User: The target is a MarR family winged helix-turn-helix regulator from Limosilactobacillus: MSIPDIGKLVKKTDIALNRQMNQFAKKYDLTGVQMSIIDYLSRCPDHRAPQKALENEFDIQRSTTTIILQRMEKRHLVVRQTNSQDRRIREVHLTEQAVALIPVVNDYINYHQNQLRQQFTSAELETVVKVLEALRRIDHE

The starting binder is a nanobody, numbered sequentially along its chain: EVQLVESGGGVVQPGGSLRLSCVASRIPDSLRLRAWYRQTPGNQRDWLATIFHNGKEIYADSVKGRFTVSRDNAKNTVYLQMNSLRPEDTALYYCRDGDDDYWGQGTLVTVSS

Predicted starting complex, target first:
């Protein structure tokens, strides 16, 4: 029996994981992208980063990023501040309320990896990583 | 239009307890999170606790273990049980609804001997 098309499976998997993340985030009155921003900032020093870093990390235009951050600010999840040493830099940091959500976010992110570790060996999972990284590097000219 | 009414504040001695209530009128069909804040004069409002529609509770470190948030959906009411009160808990306490900027008028808690 032939191996299914791995590229199509990756696409289907991405769609399913995004849907699941949005459904989970909605329980906390968040979107999936807002939850991802909390996760990203939680790994930054002092839970803060320049807005440009968010734009680059999520590959989102500045205007869209600003709208997302304004909504998060209205929810008291982030504070945006002008950098004291360079006023052209807008910095974003988590509020205490958003920090309190970090365990919820971590539990979600770790859930899928923990399920895979329970079902598959380390060697099998390492092979999956190797295949996915190879697939990302393939360039069809 | 949404109105939030806090009640249950008062004067209590250190170590005492109070239970605050927040009653909402005309909440949209999708019940949203409710949060408690407090404010001392000249300072910004500090977040204390949030309860989500699914019942999950989160707390600020300053009140964790002493304060408990809960909800009664049938009454559109959220409670804040405050135990082991300290003088630094003296403040005007507010509740807030969801993403929107709806606030109550506040209820005063004074902790003094």
């Amino acid at each position: 029996m032939s191996i299914p098309d791995i590229g199509k499976l990756v696409k289907k998997t991405d769609i399913a994981l995004n849907r699941q993340m949005n459904q989970f985030a909605k329980k906390y009155d968040l979107t999936g992208v807002q939850m991802s921003i909390i996760d990203y900032l939680s790994r930054c020093p002092d839970h803060r980063a320049p807005q440009k870093a968010l734009e680059n990390e999520f590959d989102i235009q500045r205007s869209t990023t600003t709208i997302i951050l304004q909504r998060m600010e209205k929810r008291h999840l982030v504070v945006r501040q002008t950098n004291s040493q360079d006023r052209r830099i807008r910095e974003v940091h988590l509020t205490e309320q958003a920090v309190a959500l970090i365990p919820v976010v971590n539990d979600y992110i770790n859930y899928h990896q923990n399920q895979l570790r329970q079902q598959f060996t380390s060697a099998e999972l390492e092979t999956v990583v190797k295949v996915l990284e190879a697939l990302r590097r393939i360039d069809h000219e | 239009e949404v109105q939030l009414v806090e009640s249950g504040g008062g004067v209590v001695q250190p170590g005492g307890s109070l239970r605050l209530s927040c009653v909402a009128s005309r909440i949209p069909d999708s019940l949203r999170l409710r949060a408690w804040y407090r404010q001392t004069p000249g300072n910004q409002r500090d977040w204390l606790a949030t309860i989500f529609h699914n019942g999950k509770e989160i707390y600020a470190d300053s009140v964790k273990g002493r304060f408990t948030v809960s909800r009664d959906n049938a009454k559109n009411t959220v409670y804040l049980q405050m135990n082991s009160l300290r003088p630094e808990d003296t403040a005007l306490y507010y509740c807030r609804d969801g993403d929107d900027d709806y606030w109550g008028q506040g209820t005063l808690v004074t902790v003094s001997s």

Where do they meet?

Expert: The binder's CDR1 and CDR2 meet target K27, Y28 and D29, where a helix gives way to a loop. CDR2 and the framework cover target E96, Q97, A100 and L101, all helical, while CDR3 reaches target K74, R75 and H76. All structures and binding effects here are computed predictions, not measurements.

User: Binder L33 in CDR1 rests against target D29, and F52 in CDR2 against target Y28 and L101. Do L33->I and F52->Y together strengthen binding?

Expert: No, predicted binding gets weaker. Both keep their partners, but binder D99 slips off target R75 and nears the like-charged D29. That repulsion may contribute, though neither swap can be blamed individually.

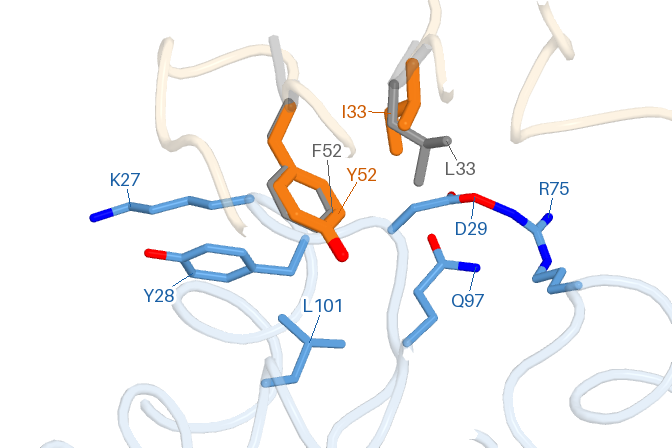
L33->I and F52->Y near target Y28, D29 and L101, with old side chains gray, new ones orange and target residues blue. Each close-up shows one of several predicted models, with close polar atoms joined by dashes; the text counts only contacts that most of the models share.

User: Binder N54 in CDR2 grazes target K27 and Y28. Does N54->S weaken or strengthen the grip?

Expert: It strengthens it in the prediction, so this variant becomes the baseline. Serine nestles against target K27 and hydrogen-bonds to its backbone, while binder F52 and H53 gain contacts with target D29. The loop may settle more comfortably, outweighing contacts lost at target E96 and R75.

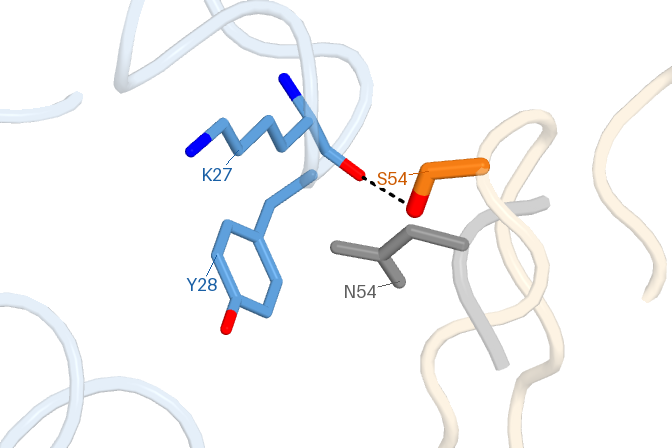
N54->S beside target K27 and Y28.

User: Binder L33 and H53 both touch target D29, with H53 also hydrogen-bonding to it. Is the binder improved by L33->V with H53->R?

Expert: It appears so in the model, and both swaps join the baseline. Valine still touches target D29, while arginine keeps the backbone hydrogen bond and adds a salt bridge. Charge pairing plausibly helps, but the swaps' contributions are not separated.

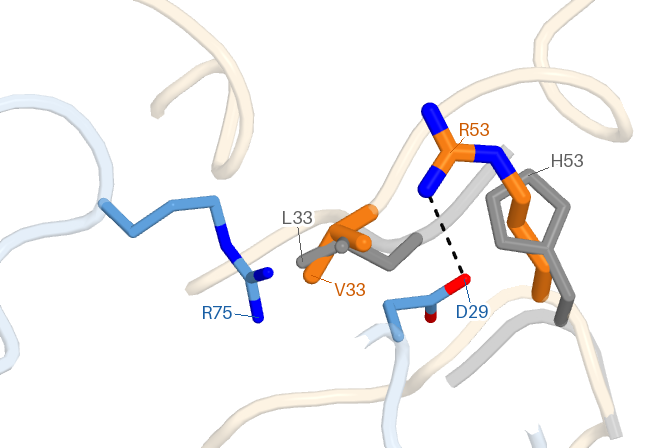
L33->V and H53->R with target D29 and R75.

User: Binder I58 in CDR2 lies against target A100 and L101. Is I58->Y enhancing, neutral or detrimental?

Expert: Strongly detrimental to predicted affinity. No reliable bound arrangement emerges, so the new contacts are unknown. The ring is probably too bulky for this hydrophobic patch.

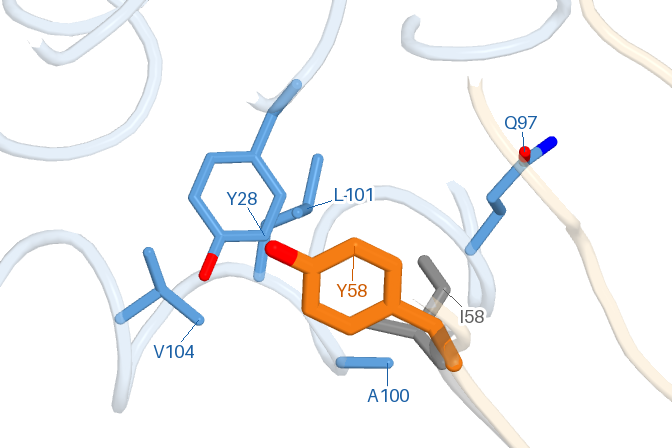
I58->Y overlaid on the baseline pose, near target A100 and L101.

User: Binder V33 touches target D29, and F52 touches target Y28, D29 and L101. Do V33->K and F52->Y strengthen binding?

Expert: No, predicted binding gets much weaker. Lysine hardly reaches target D29, tyrosine loses L101, and binder R53 loses its hold on D29. The added positive charge seems to disturb the site instead of pairing, though tyrosine could be responsible too.

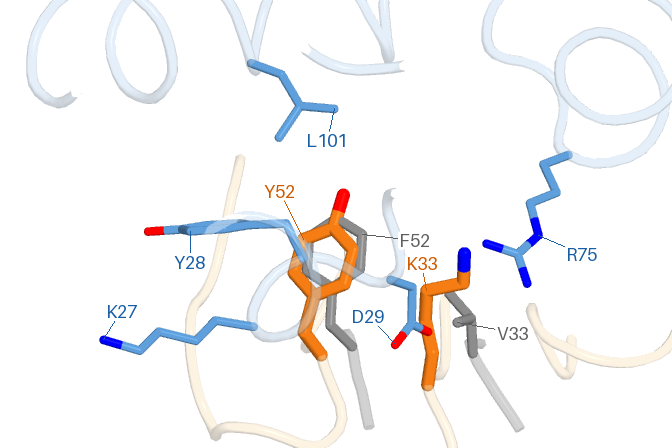
V33->K and F52->Y near target Y28, D29 and L101.

User: Binder R53 holds target D29 through packing, a backbone hydrogen bond and a salt bridge. Does R53->N loosen or tighten the grip?

Expert: It loosens the modelled grip. Asparagine still hydrogen-bonds to target D29 but cannot form the salt bridge, which suggests the charge matters. Binder R96 also loses its bond to the target K74 backbone.

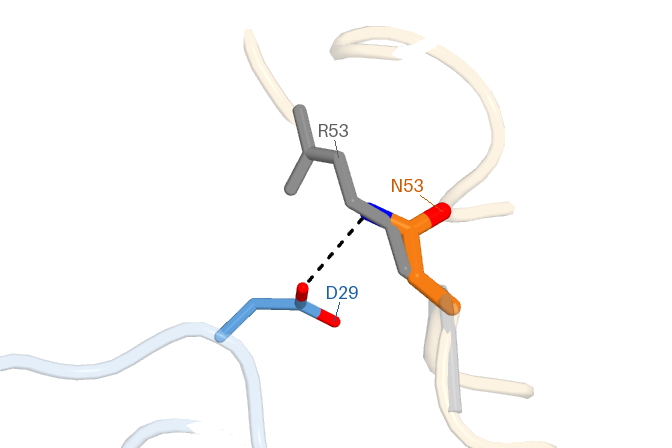
R53->N beside target D29.

User: Binder Y59 in CDR2 only brushes target A100. Is Y59->H an improvement?

Expert: It appears not; predicted binding is about the same, so the baseline stands. Histidine is just as peripheral, which probably explains the indifference.

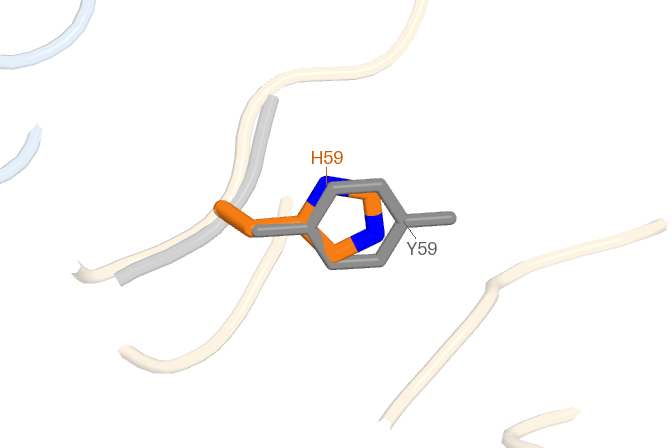
Y59->H, with no target residue close enough to draw.

User: How would you classify F52->S, replacing the binder ring that lies against target Y28, D29 and L101?

Expert: Severely detrimental in the prediction, with no convincing placement on the target. Small, polar serine presumably cannot replace the ring's broad hydrophobic surface.

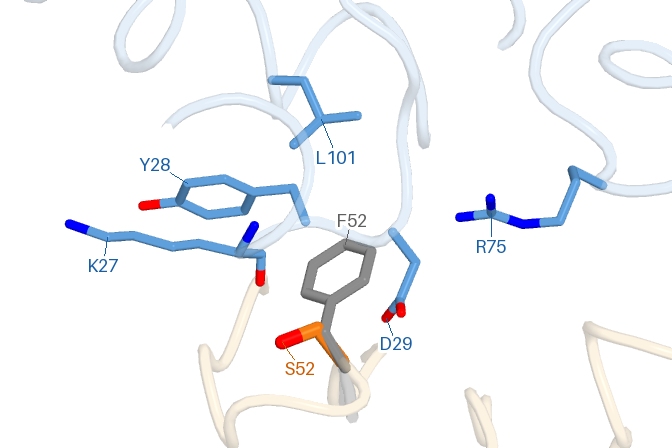
F52->S overlaid on the baseline pose, near target Y28, D29 and L101.

User: Binder S54 touches target K27 and hydrogen-bonds to its backbone. Does S54->P strengthen binding?

Expert: No, computed binding gets far weaker. Proline touches target K27 and Y28 without the hydrogen bond. Its ring also locks the backbone, and may force an unsuitable loop shape.

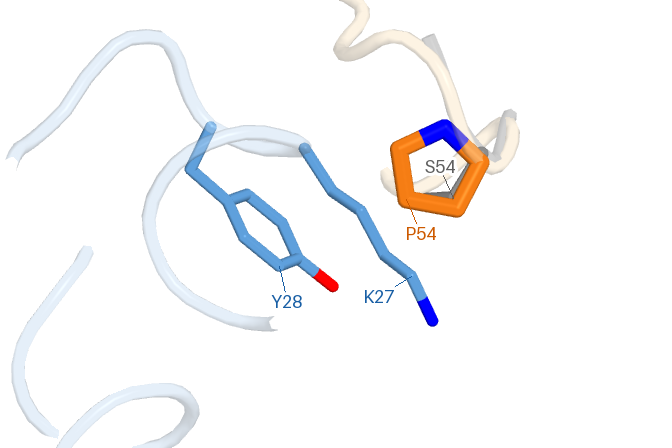
S54->P near target K27 and Y28, with the baseline binder overlaid on the new pose.

User: At that same contact with target K27, does binder S54->M weaken or strengthen the grip?

Expert: Neither, the predicted grip is essentially unchanged, and serine stays. Methionine gives up the hydrogen bond and lies along target K26 and K27. The bond therefore seems dispensable, perhaps because extra packing compensates.

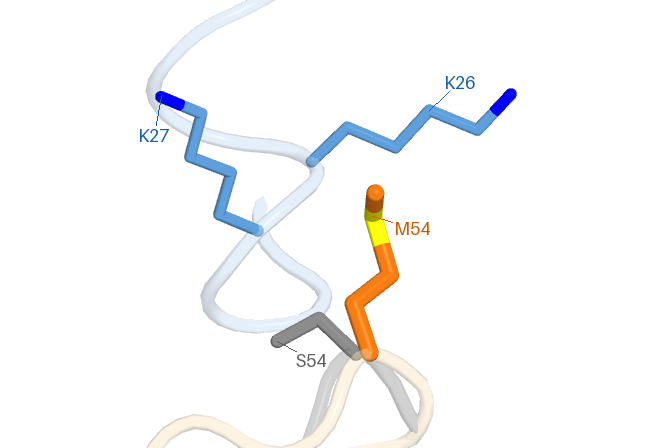
S54->M beside target K26 and K27.

User: Binder I58 covers target A100 and L101, while Y59 skims A100. Is the binder improved by I58->R with Y59->K?

Expert: It appears not; predicted binding worsens sharply, and no trustworthy complex forms. Placing a long, charged arginine on a hydrophobic patch is the likelier cause, but lysine's part is not isolated.

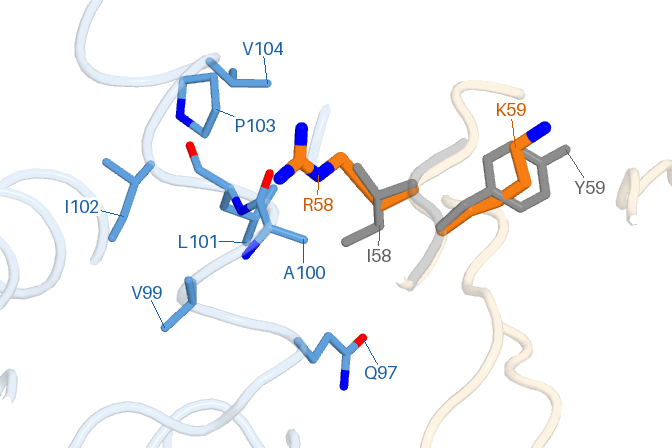
I58->R and Y59->K overlaid on the baseline pose, near target A100 and L101.

User: Binder K56 in CDR2 leans on target Y28, and G98 in CDR3 makes a backbone hydrogen bond to target R75. Are K56->A and G98->E together enhancing, neutral or detrimental?

Expert: Neutral in the prediction, so neither is kept. Alanine still touches target Y28, glutamate bonds to Q97 instead of R75, and binder F52 loses target L101. Gains and losses may cancel.

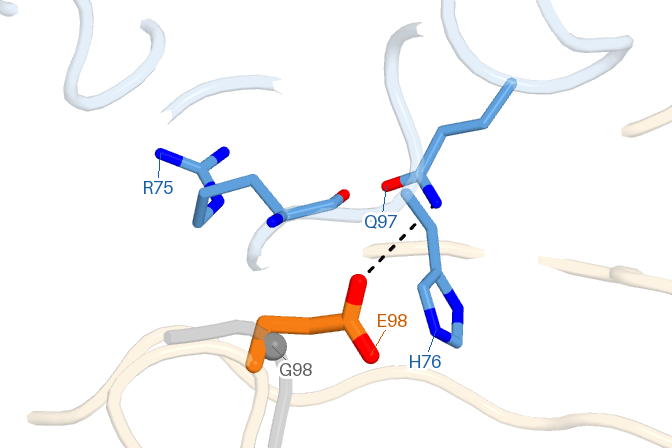
G98->E near target R75, H76 and Q97.

User: Does F52->L, where the binder meets target Y28, D29 and L101, strengthen binding?

Expert: No, predicted binding gets much weaker. Leucine keeps target Y28 and D29 but misses L101, and binder S54 stops packing against target K27. Hydrophobicity alone seems insufficient; the flat ring's shape probably matters.

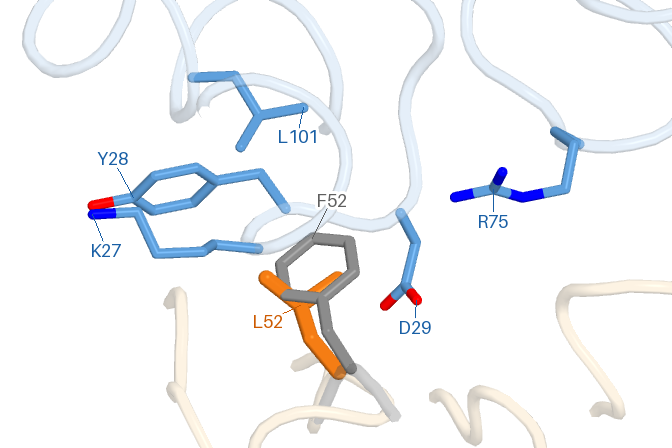
F52->L near target K27, Y28, D29 and L101.

User: Binder S54 offers a hydroxyl and bonds to the target K27 backbone. Does S54->T weaken or strengthen the grip?

Expert: It weakens the computed grip. Threonine keeps both the bond and the packing, so the contacts do not explain it. Branching near the backbone may restrict the loop, which would fit proline faring badly and flexible methionine being tolerated.

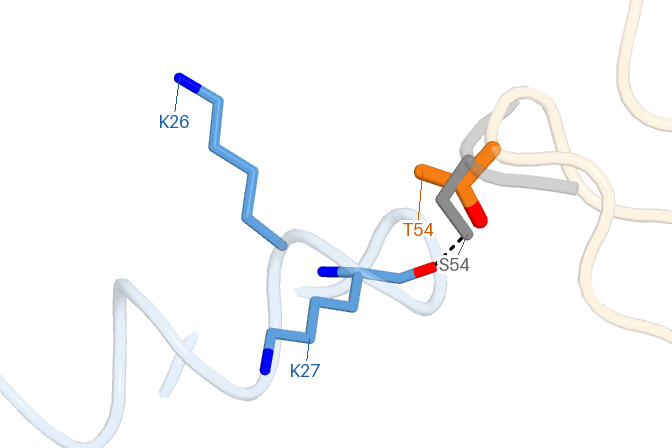
S54->T beside target K26 and K27.

User: Binder F52 spans target Y28, D29 and L101, while D99 in CDR3 lightly contacts target K74 and R75. Do F52->D and D99->E improve the binder?

Expert: It appears not; modelled binding worsens greatly, leaving no dependable pose. Aspartate removes the ring and would put a negative charge beside target D29. That seems the likelier cause, although D99->E is not assessed alone.

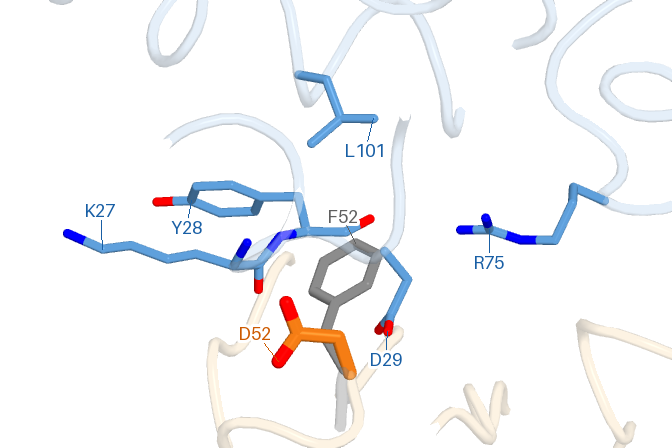
F52->D overlaid on the baseline pose, near target Y28, D29 and L101.

User: How would you classify binder D99->N, at that faint contact with target K74 and R75?

Expert: Neutral for predicted affinity, so aspartate stays. Asparagine touches and hydrogen-bonds to target R75, but binder R96 loses its bond to the target K74 backbone. It may be an even trade.

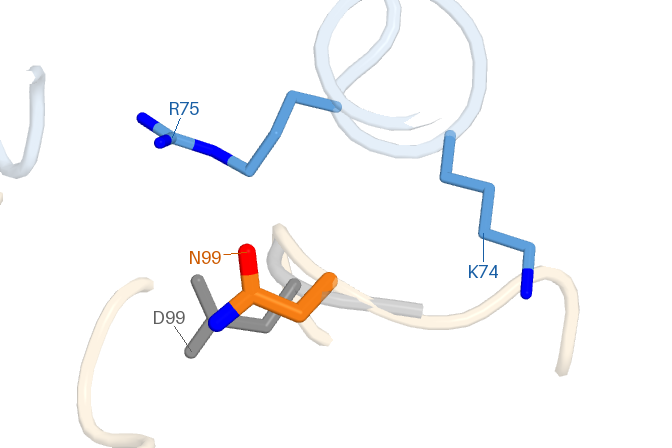
D99->N beside target K74 and R75.

User: Binder G98 bonds to target R75 through a backbone contact. Does G98->R strengthen binding?

Expert: No, predicted binding gets weaker. The bond disappears, and the new arginine presses against target R75. Repulsion between like charges is a plausible reason, since glutamate here is tolerated alongside K56->A.

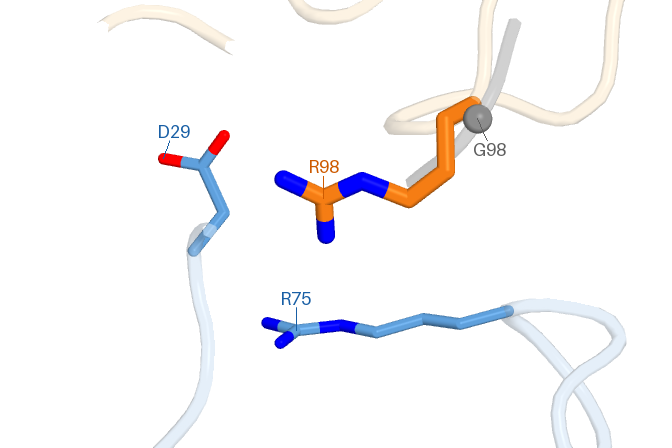
G98->R near target D29 and R75.

User: Binder I58 sits on target A100 and L101. Does I58->V loosen or tighten the grip?

Expert: It loosens the predicted grip. Shorter valine scarcely reaches either residue. Given the tyrosine result, this patch seems to need a closely matched size.

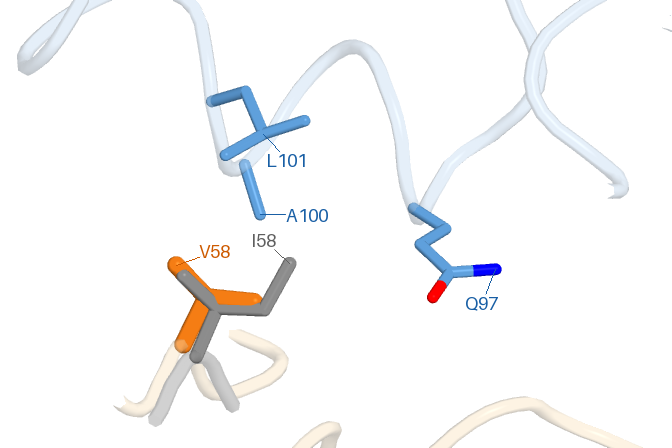
I58->V near target Q97, A100 and L101.

User: Which design comes out best overall?

Expert: The baseline carrying L33->V, H53->R and N54->S: EVQLVESGGGVVQPGGSLRLSCVASRIPDSLRVRAWYRQTPGNQRDWLATIFRSGKEIYADSVKGRFTVSRDNAKNTVYLQMNSLRPEDTALYYCRDGDDDYWGQGTLVTVSS

It is predicted to bind far better than the starting design, with moderate confidence in the modelled interface.

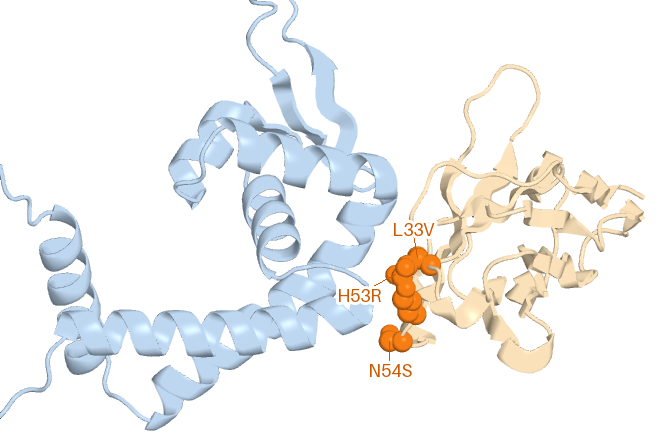
The final complex, with target pale blue, binder pale orange and side chains that differ from the start as orange spheres.

User: What does this target want from a binder?

Expert: The predictions favor a close fit around CDR2: phenylalanine at binder 52 against target Y28, D29 and L101, isoleucine at 58 on target A100 and L101, and arginine at 53 pairing with target D29. They favor an unbranched residue at binder 54, with serine and methionine about equal. Valine at 33 suits the best design, though its own contribution is unknown.

Binder W47 and T50 hold the helix around target Q97, and R96 and W103 meet target H76, but none of these is varied. Binder 56, 59 and 99 seem more forgiving.

The predictions argue against replacing the ring at binder 52, enlarging or shortening 58, removing the charge at 53, putting proline or threonine at 54, and placing arginine at 98 beside target R75.